# Designing a minibinder against inorganic pyrophosphatase

The target is inorganic pyrophosphatase from Mesorhizobium japonicum.

Target sequence: MRIEAIATGKNPPEDVNVIIEVPIGGEPIKYEMDKEAGTLFVDRFLHTSMRYPGNYGFVPHTLSGDGDPIDVLVCNTRALVPGCVINVRPIGVLVMEDNAGQDEKVIAVPSPKLTLRYENVTEYTHLPEITRQQVQHFFEHYKDLEPGKWVKIEGWHDSKYAKKMIVDAIERAKKGK

Starting binder sequence: QSVLVKLMARRKMKEPRRRAYREYKERAEAAGDEDALERLPEIFLKAQAQALEIVAANLDSMSEEEIFRLVLELMESQ

All structures and binding effects here are computed rather than measured, and may be mistaken.

## The contact faces of binder helices 1 and 2

Q: In the computational model, do the binder substitutions Arg11Met, Pro41Ala and Glu65Asp tighten or loosen the complex?

A: They loosen it greatly, so the starting design remains the current lead. Binder Arg11, in helix 1, forms salt bridges with target Glu32 and Asp43, which neutral methionine cannot do. Binder Pro41, in helix 2, rests against target Leu63, Arg172 and Lys175, while binder Glu65, in helix 3, has no stable contact. The variant cannot be placed reliably on the target, and no single substitution can be blamed.

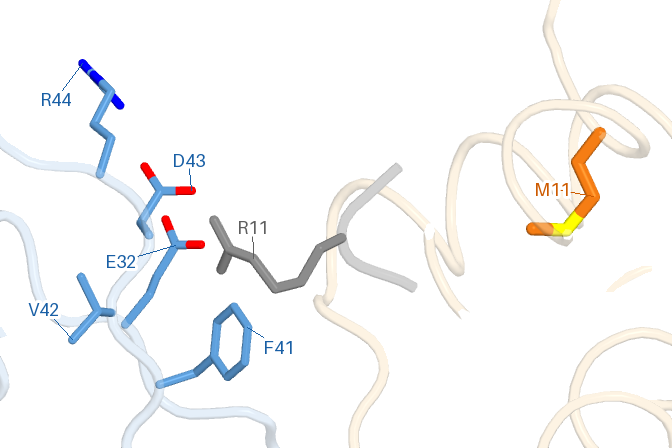
Arg11Met overlaid on the lead's pose near target Glu32, Phe41 and Asp43, with the old side chain gray, the new one orange and target residues blue. Each close-up shows one of several predicted models, with close polar atoms joined by dashes; the description keeps to bonds found in a majority of the models.

Q: Pro41Asn with Phe44Tyr: keep or toss, binding-wise?

A: Toss; predicted binding worsens sharply. In helix 2, binder Phe44 lies against target Gly67, where the lack of a side chain lets a ring approach the backbone. Both substitutions add polar groups to nonpolar contact residues, which may be why no dependable binding arrangement emerges.

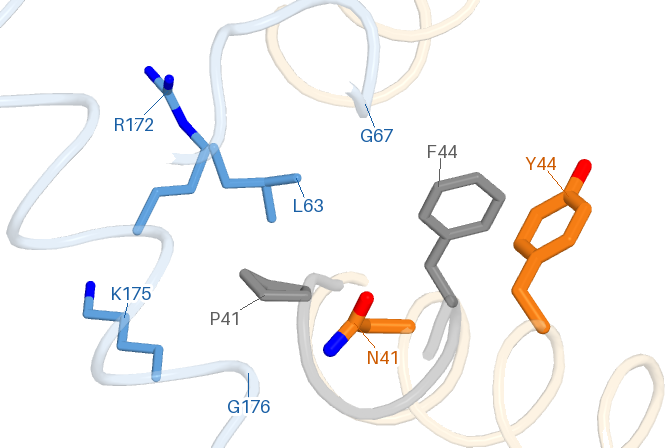
Pro41Asn and Phe44Tyr overlaid on the lead's pose near target Leu63, Gly67, Arg172 and Lys175.

Q: Does the variant with Leu7Ala, Glu15Arg and Arg22Leu show enhanced predicted affinity over the current lead?

A: Yes, enhanced, and it becomes the current lead. All three sit in helix 1. Binder Ala7 keeps leucine's contact with target Phe41 but loses target Asp34. Binder residue 22 shifts from target Ala100 and Gly101 to target Asp66. Binder Arg15 puts a positive charge near target Lys149, which the glutamate only grazes. That looks unfavorable, and the contacts do not clearly explain the combined gain.

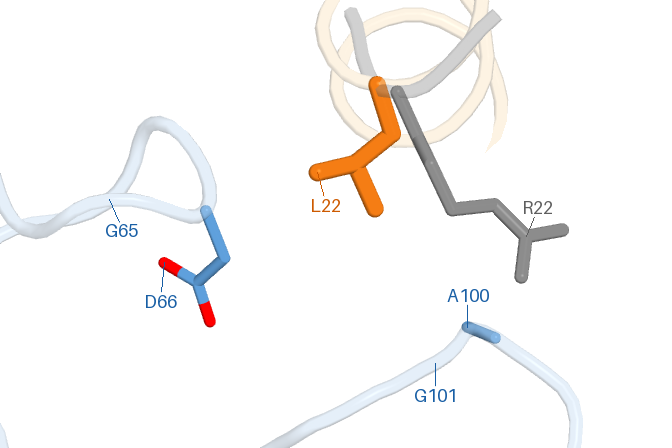
Arg22Leu beside target Gly65, Asp66, Ala100 and Gly101.

Q: Do Ala7Phe, Phe44Met and Lys46Arg tighten or loosen the modelled complex?

A: They loosen it severely and are dropped. Phenylalanine adds bulk where binder Ala7 meets target Phe41, and methionine replaces the flat ring lying on target Gly67. Binder Lys46, in helix 2, has no lasting target contact. Crowding or loss of the ring could explain why the variant finds no convincing fit.

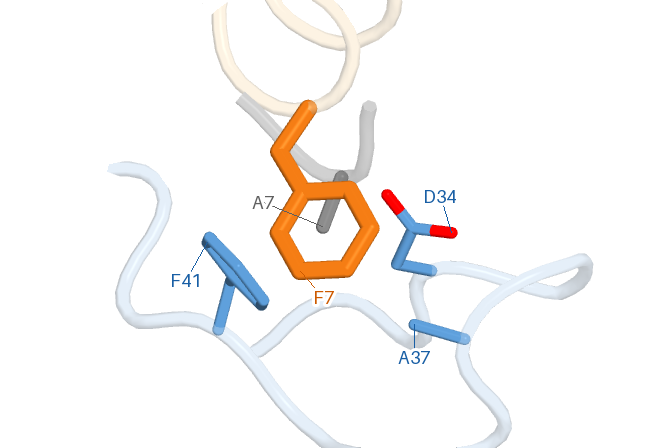
Ala7Phe beside target Asp34, Ala37 and Phe41.

Q: Arg15Asp: keep or toss?

A: Toss; predicted binding is far worse. Replacing the positive charge near target Lys149 with a negative one looks sensible, yet the binder's placement becomes uncertain. Charge alone cannot explain this, since the starting design tolerates glutamate here. Aspartate's shorter reach or lower helix propensity may be responsible.

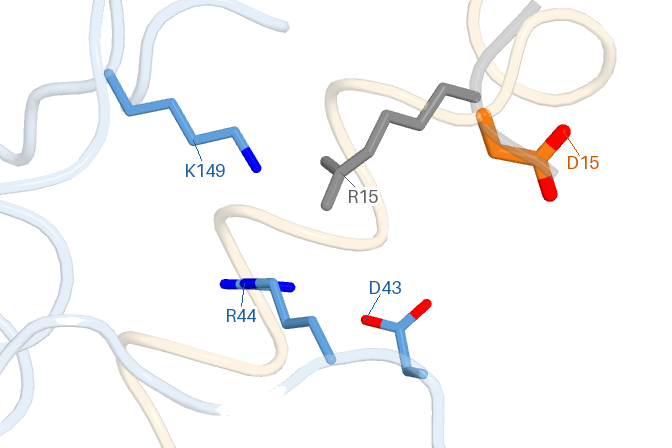
Arg15Asp overlaid on the lead's pose near target Asp43, Arg44 and Lys149.

## The target's C-terminus and acidic patches

Q: Does Glu42Lys enhance predicted affinity over the current lead?

A: Yes, and it is carried forward. In helix 2, binder Glu42 only brushes target Lys175 and Gly176. Lysine does the same and also grazes target Lys177, while elsewhere binder Arg11 gains packing against target Asp43. A positive charge beside two lysines is no obvious advantage, so the local contacts leave this gain unexplained.

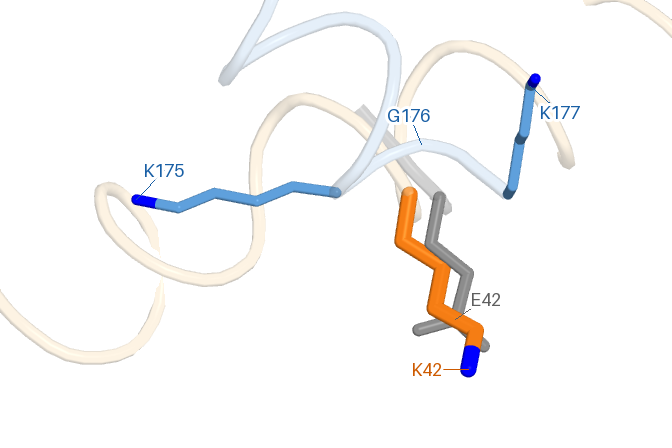
Glu42Lys beside target Lys175, Gly176 and Lys177.

Q: In the model, does Tyr21Leu tighten or loosen the complex?

A: It tightens the complex and joins the current lead. In helix 1, binder Tyr21 spreads over target Gly65, Asp66 and Gly67, whereas leucine meets only Asp66. Binder Arg18 gains contact with target Ala100, and binder Leu45 with target Leu63. Meanwhile binder Leu22 leaves target Asp66, and binder Lys25 loses a hydrogen bond to the backbone of target Gly65. The smaller side chain may let both helices settle better around this loop.

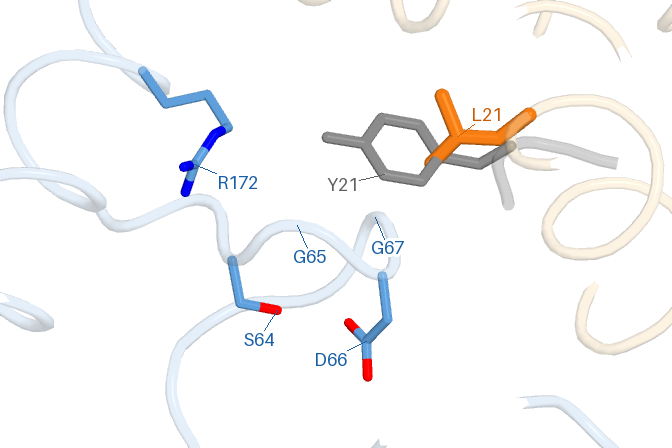
Tyr21Leu beside target Gly65, Asp66 and Gly67.

Q: Arg10Ala: keep or toss, binding-wise?

A: Toss; computed binding falls steeply. Binder Arg10, in helix 1, forms a salt bridge with target Asp34 and leans on target Glu36. Alanine offers this acidic patch neither charge nor reach, which probably explains why no well-defined complex results.

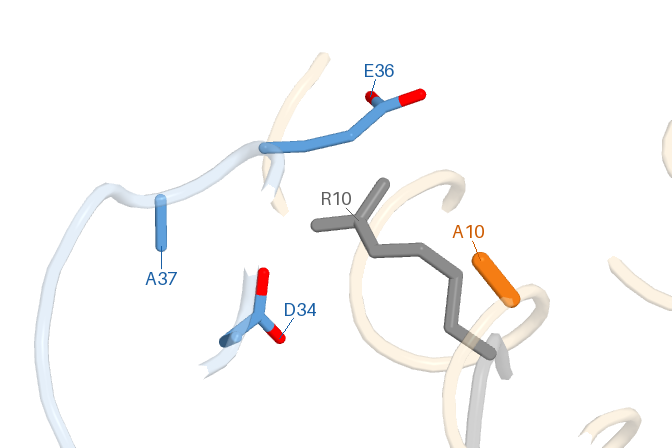
Arg10Ala beside target Asp34, Glu36 and Ala37.

Q: Does Phe44Met alone give higher predicted affinity than the current lead?

A: No, much lower, so it is dropped. This substitution is enough by itself to leave the binder without a reliable position. Methionine is also hydrophobic, so the contact with target Gly67 seems to need the flat, rigid shape of phenylalanine.

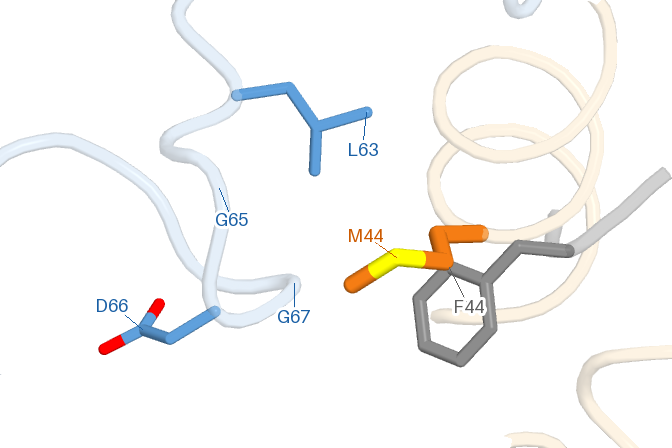
Phe44Met overlaid on the lead's pose near target Leu63, Gly65, Asp66 and Gly67.

## The patch around target Phe41

Q: Do Val3Thr, Leu4Val and Arg17Gly tighten or loosen the modelled complex?

A: They loosen it greatly and are discarded. At the start of helix 1, binder Val3 skims target Ala37 and binder Leu4 rests on target Phe41. Further along, binder Arg17 forms a salt bridge with target Asp68 and a hydrogen bond to the backbone of target Gly67. Glycine removes that side chain and tends to destabilize helices, a plausible reason why the variant has no clear placement.

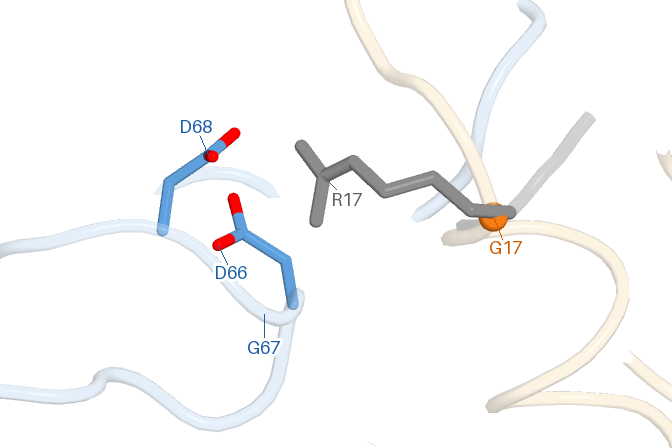
Arg17Gly overlaid on the lead's pose near target Asp66, Gly67 and Asp68.

Q: Leu4Val by itself: keep or toss?

A: Either; predicted binding is about the same, and the current lead retains leucine. The shorter valine loses steady contact with target Phe41, so that contact appears dispensable. This points suspicion in the previous trial toward Arg17Gly, though it does not clear Val3Thr.

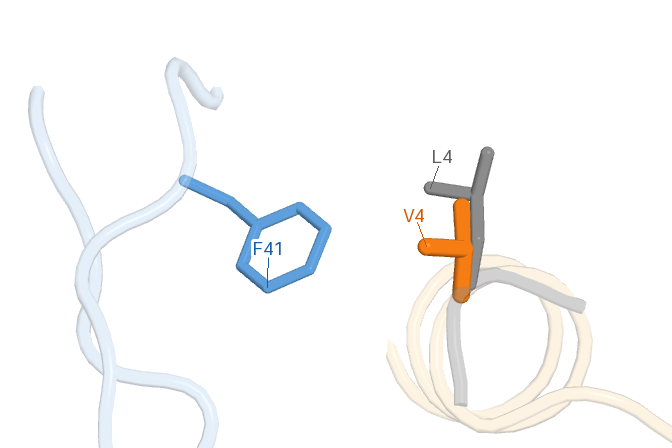
Leu4Val beside target Phe41.

## The target's last helix and the loop around its Ala100

Q: Does the variant with Arg18Lys and Pro41Met show enhanced predicted affinity?

A: No, greatly diminished, and neither is kept. Binder Arg18, in helix 1, forms a salt bridge with target Asp98, lies against target Asp66 and Ala100, and hydrogen-bonds to the backbone of target Ala100 and Gln102. Lysine keeps the charge but lacks arginine's broad hydrogen-bonding head. Methionine replaces the compact proline against target Arg172 and Lys175. Either change could account for the poorly defined complex.

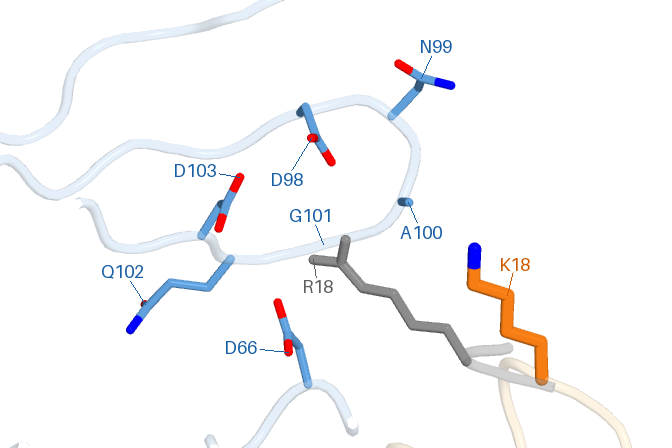
Arg18Lys overlaid on the lead's pose near target Asp66, Asp98, Ala100 and Gln102.

Q: In the model, do Pro41Val and Phe44Met tighten or loosen the complex?

A: They loosen it sharply and are set aside. The lead's contacts with target Arg172, Lys175 and Gly67 give way to an uncertain arrangement. Because Phe44Met is damaging alone, this trial says little about valine at binder position 41.

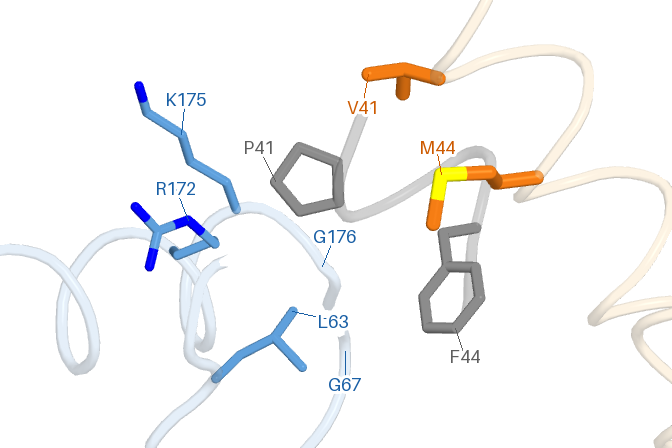
Pro41Val and Phe44Met overlaid on the lead's pose near target Leu63, Gly67, Arg172 and Lys175.

Q: Pro41Trp: keep or toss, binding-wise?

A: Toss; binding is expected to be far weaker, and no credible fit is found. Tryptophan may be too large for the spot against target Arg172 and Lys175. Proline also restricts the backbone and may help shape helix 2. That would fit the poor showing of every variant that replaces it, although only this trial changes it alone.

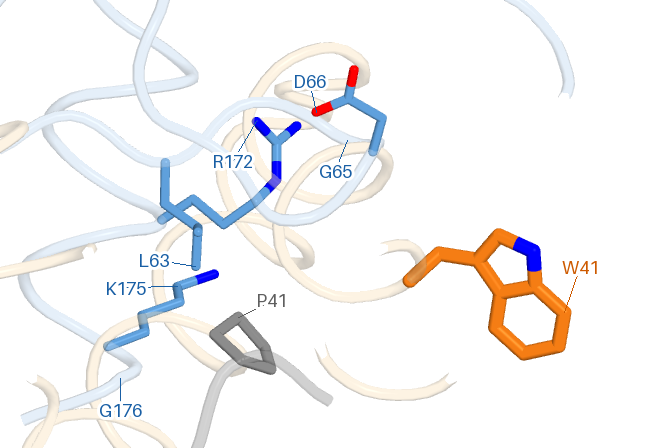
Pro41Trp overlaid on the lead's pose near target Leu63, Arg172 and Lys175.

Q: Do Arg15Glu and Leu22Phe enhance predicted affinity over the current lead?

A: Yes, and both are carried forward. Binder Glu15 turns a like-charge pairing with target Lys149 into a salt bridge, hydrogen-bonds to target Asn99 and touches target Ala100. Where binder Leu22 hardly reaches target Ala100, phenylalanine spans two target loops, at Gly65 and Asp66 and at Gly101 and Gln102. Binder Arg19 also gains contact with target Ala100, while binder Arg17 loses its hydrogen bond to target Gly67. Better charge pairing and fuller packing may both contribute.

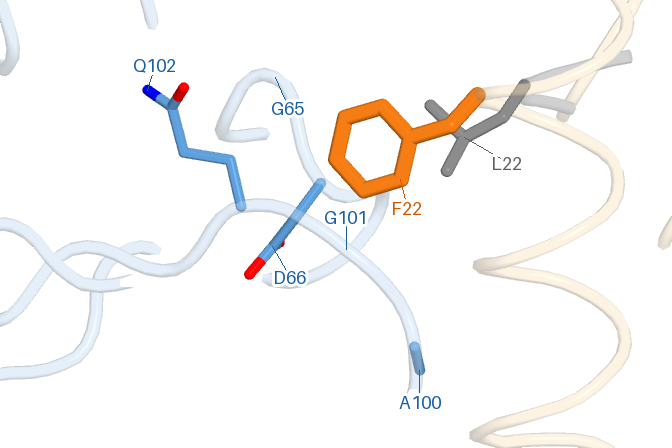
Leu22Phe beside target Gly65, Asp66, Gly101 and Gln102.

Q: Does Lys42Arg tighten or loosen the modelled complex?

A: Neither; it is essentially unchanged, and lysine stays. Both side chains are positive and only skim target Lys175, Gly176 and Lys177, so arginine seems to add nothing here.

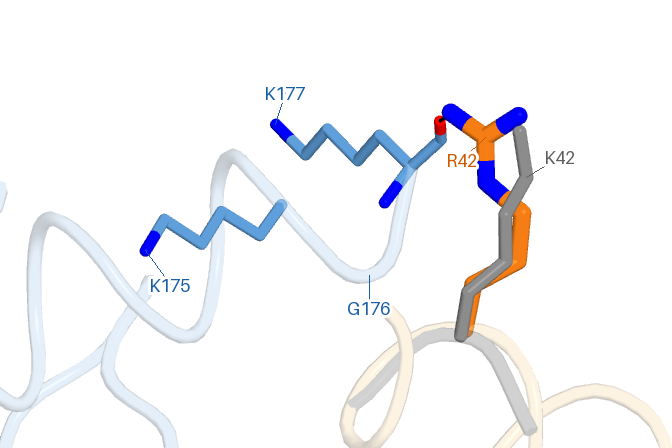
Lys42Arg beside target Lys175, Gly176 and Lys177.

## Along binder helix 1

Q: Leu4Lys, Lys14Leu and Leu21Tyr: keep or toss?

A: Toss; predicted binding worsens greatly, with no trustworthy placement. Leu4Lys puts a charge beside target Phe41. Lys14Leu gives up a salt bridge with target Glu32, though it also removes a like charge near target Lys30. Leu21Tyr restores the less favored, larger residue at target Asp66. Their separate effects are unknown.

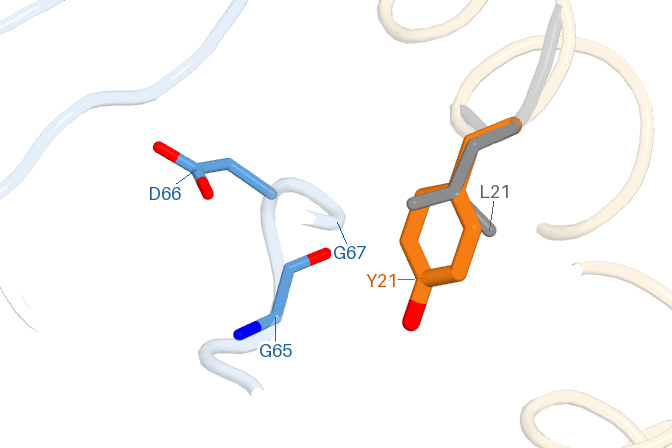
Leu21Tyr overlaid on the lead's pose near target Gly65, Asp66 and Gly67.

## The whole interface

The best design overall differs from the start by Leu7Ala, Tyr21Leu, Arg22Phe and Glu42Lys, with position 15 back at its original glutamate. It is predicted to bind far better than the starting design, and its interface is modelled with confidence.

Final binder sequence: QSVLVKAMARRKMKEPRRRALFEYKERAEAAGDEDALERLPKIFLKAQAQALEIVAANLDSMSEEEIFRLVLELMESQ

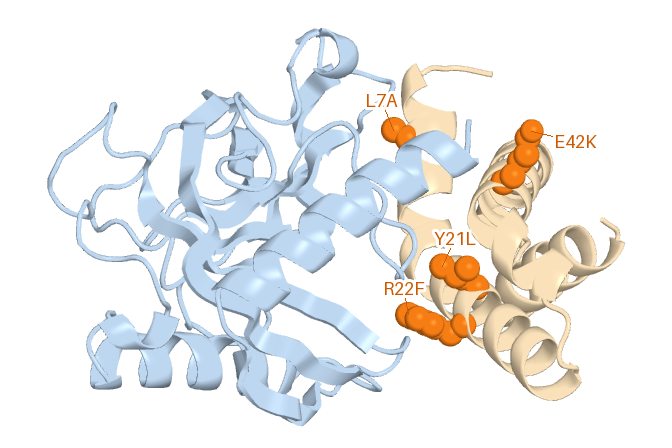
The final complex, with the target pale blue, the binder pale orange and side chains that differ from the start as orange spheres.

The predictions favor a helix 1 that offers long, positive side chains to the target's acidic residues. Binder Arg10, paired with target Asp34, has the most direct support. Binder Lys14, Arg17 and Arg18 pair with target Glu32, Asp68 and Asp98 respectively, and binder Arg11 rests on target Phe41. These four look worth keeping, though each is changed only alongside other substitutions.

Against the target's loops, the predictions favor leucine over tyrosine at binder position 21, and binder Glu15 together with Phe22. In binder helix 2, they favor Pro41 against target Arg172 and Lys175, and the binder's Phe44 ring on target Gly67. There is some freedom at the edges, where binder position 4 accepts leucine or valine and position 42 lysine or arginine. The changes to avoid in the binder are stripping the charged side chain from position 10, placing aspartate at 15, and replacing Pro41 or Phe44.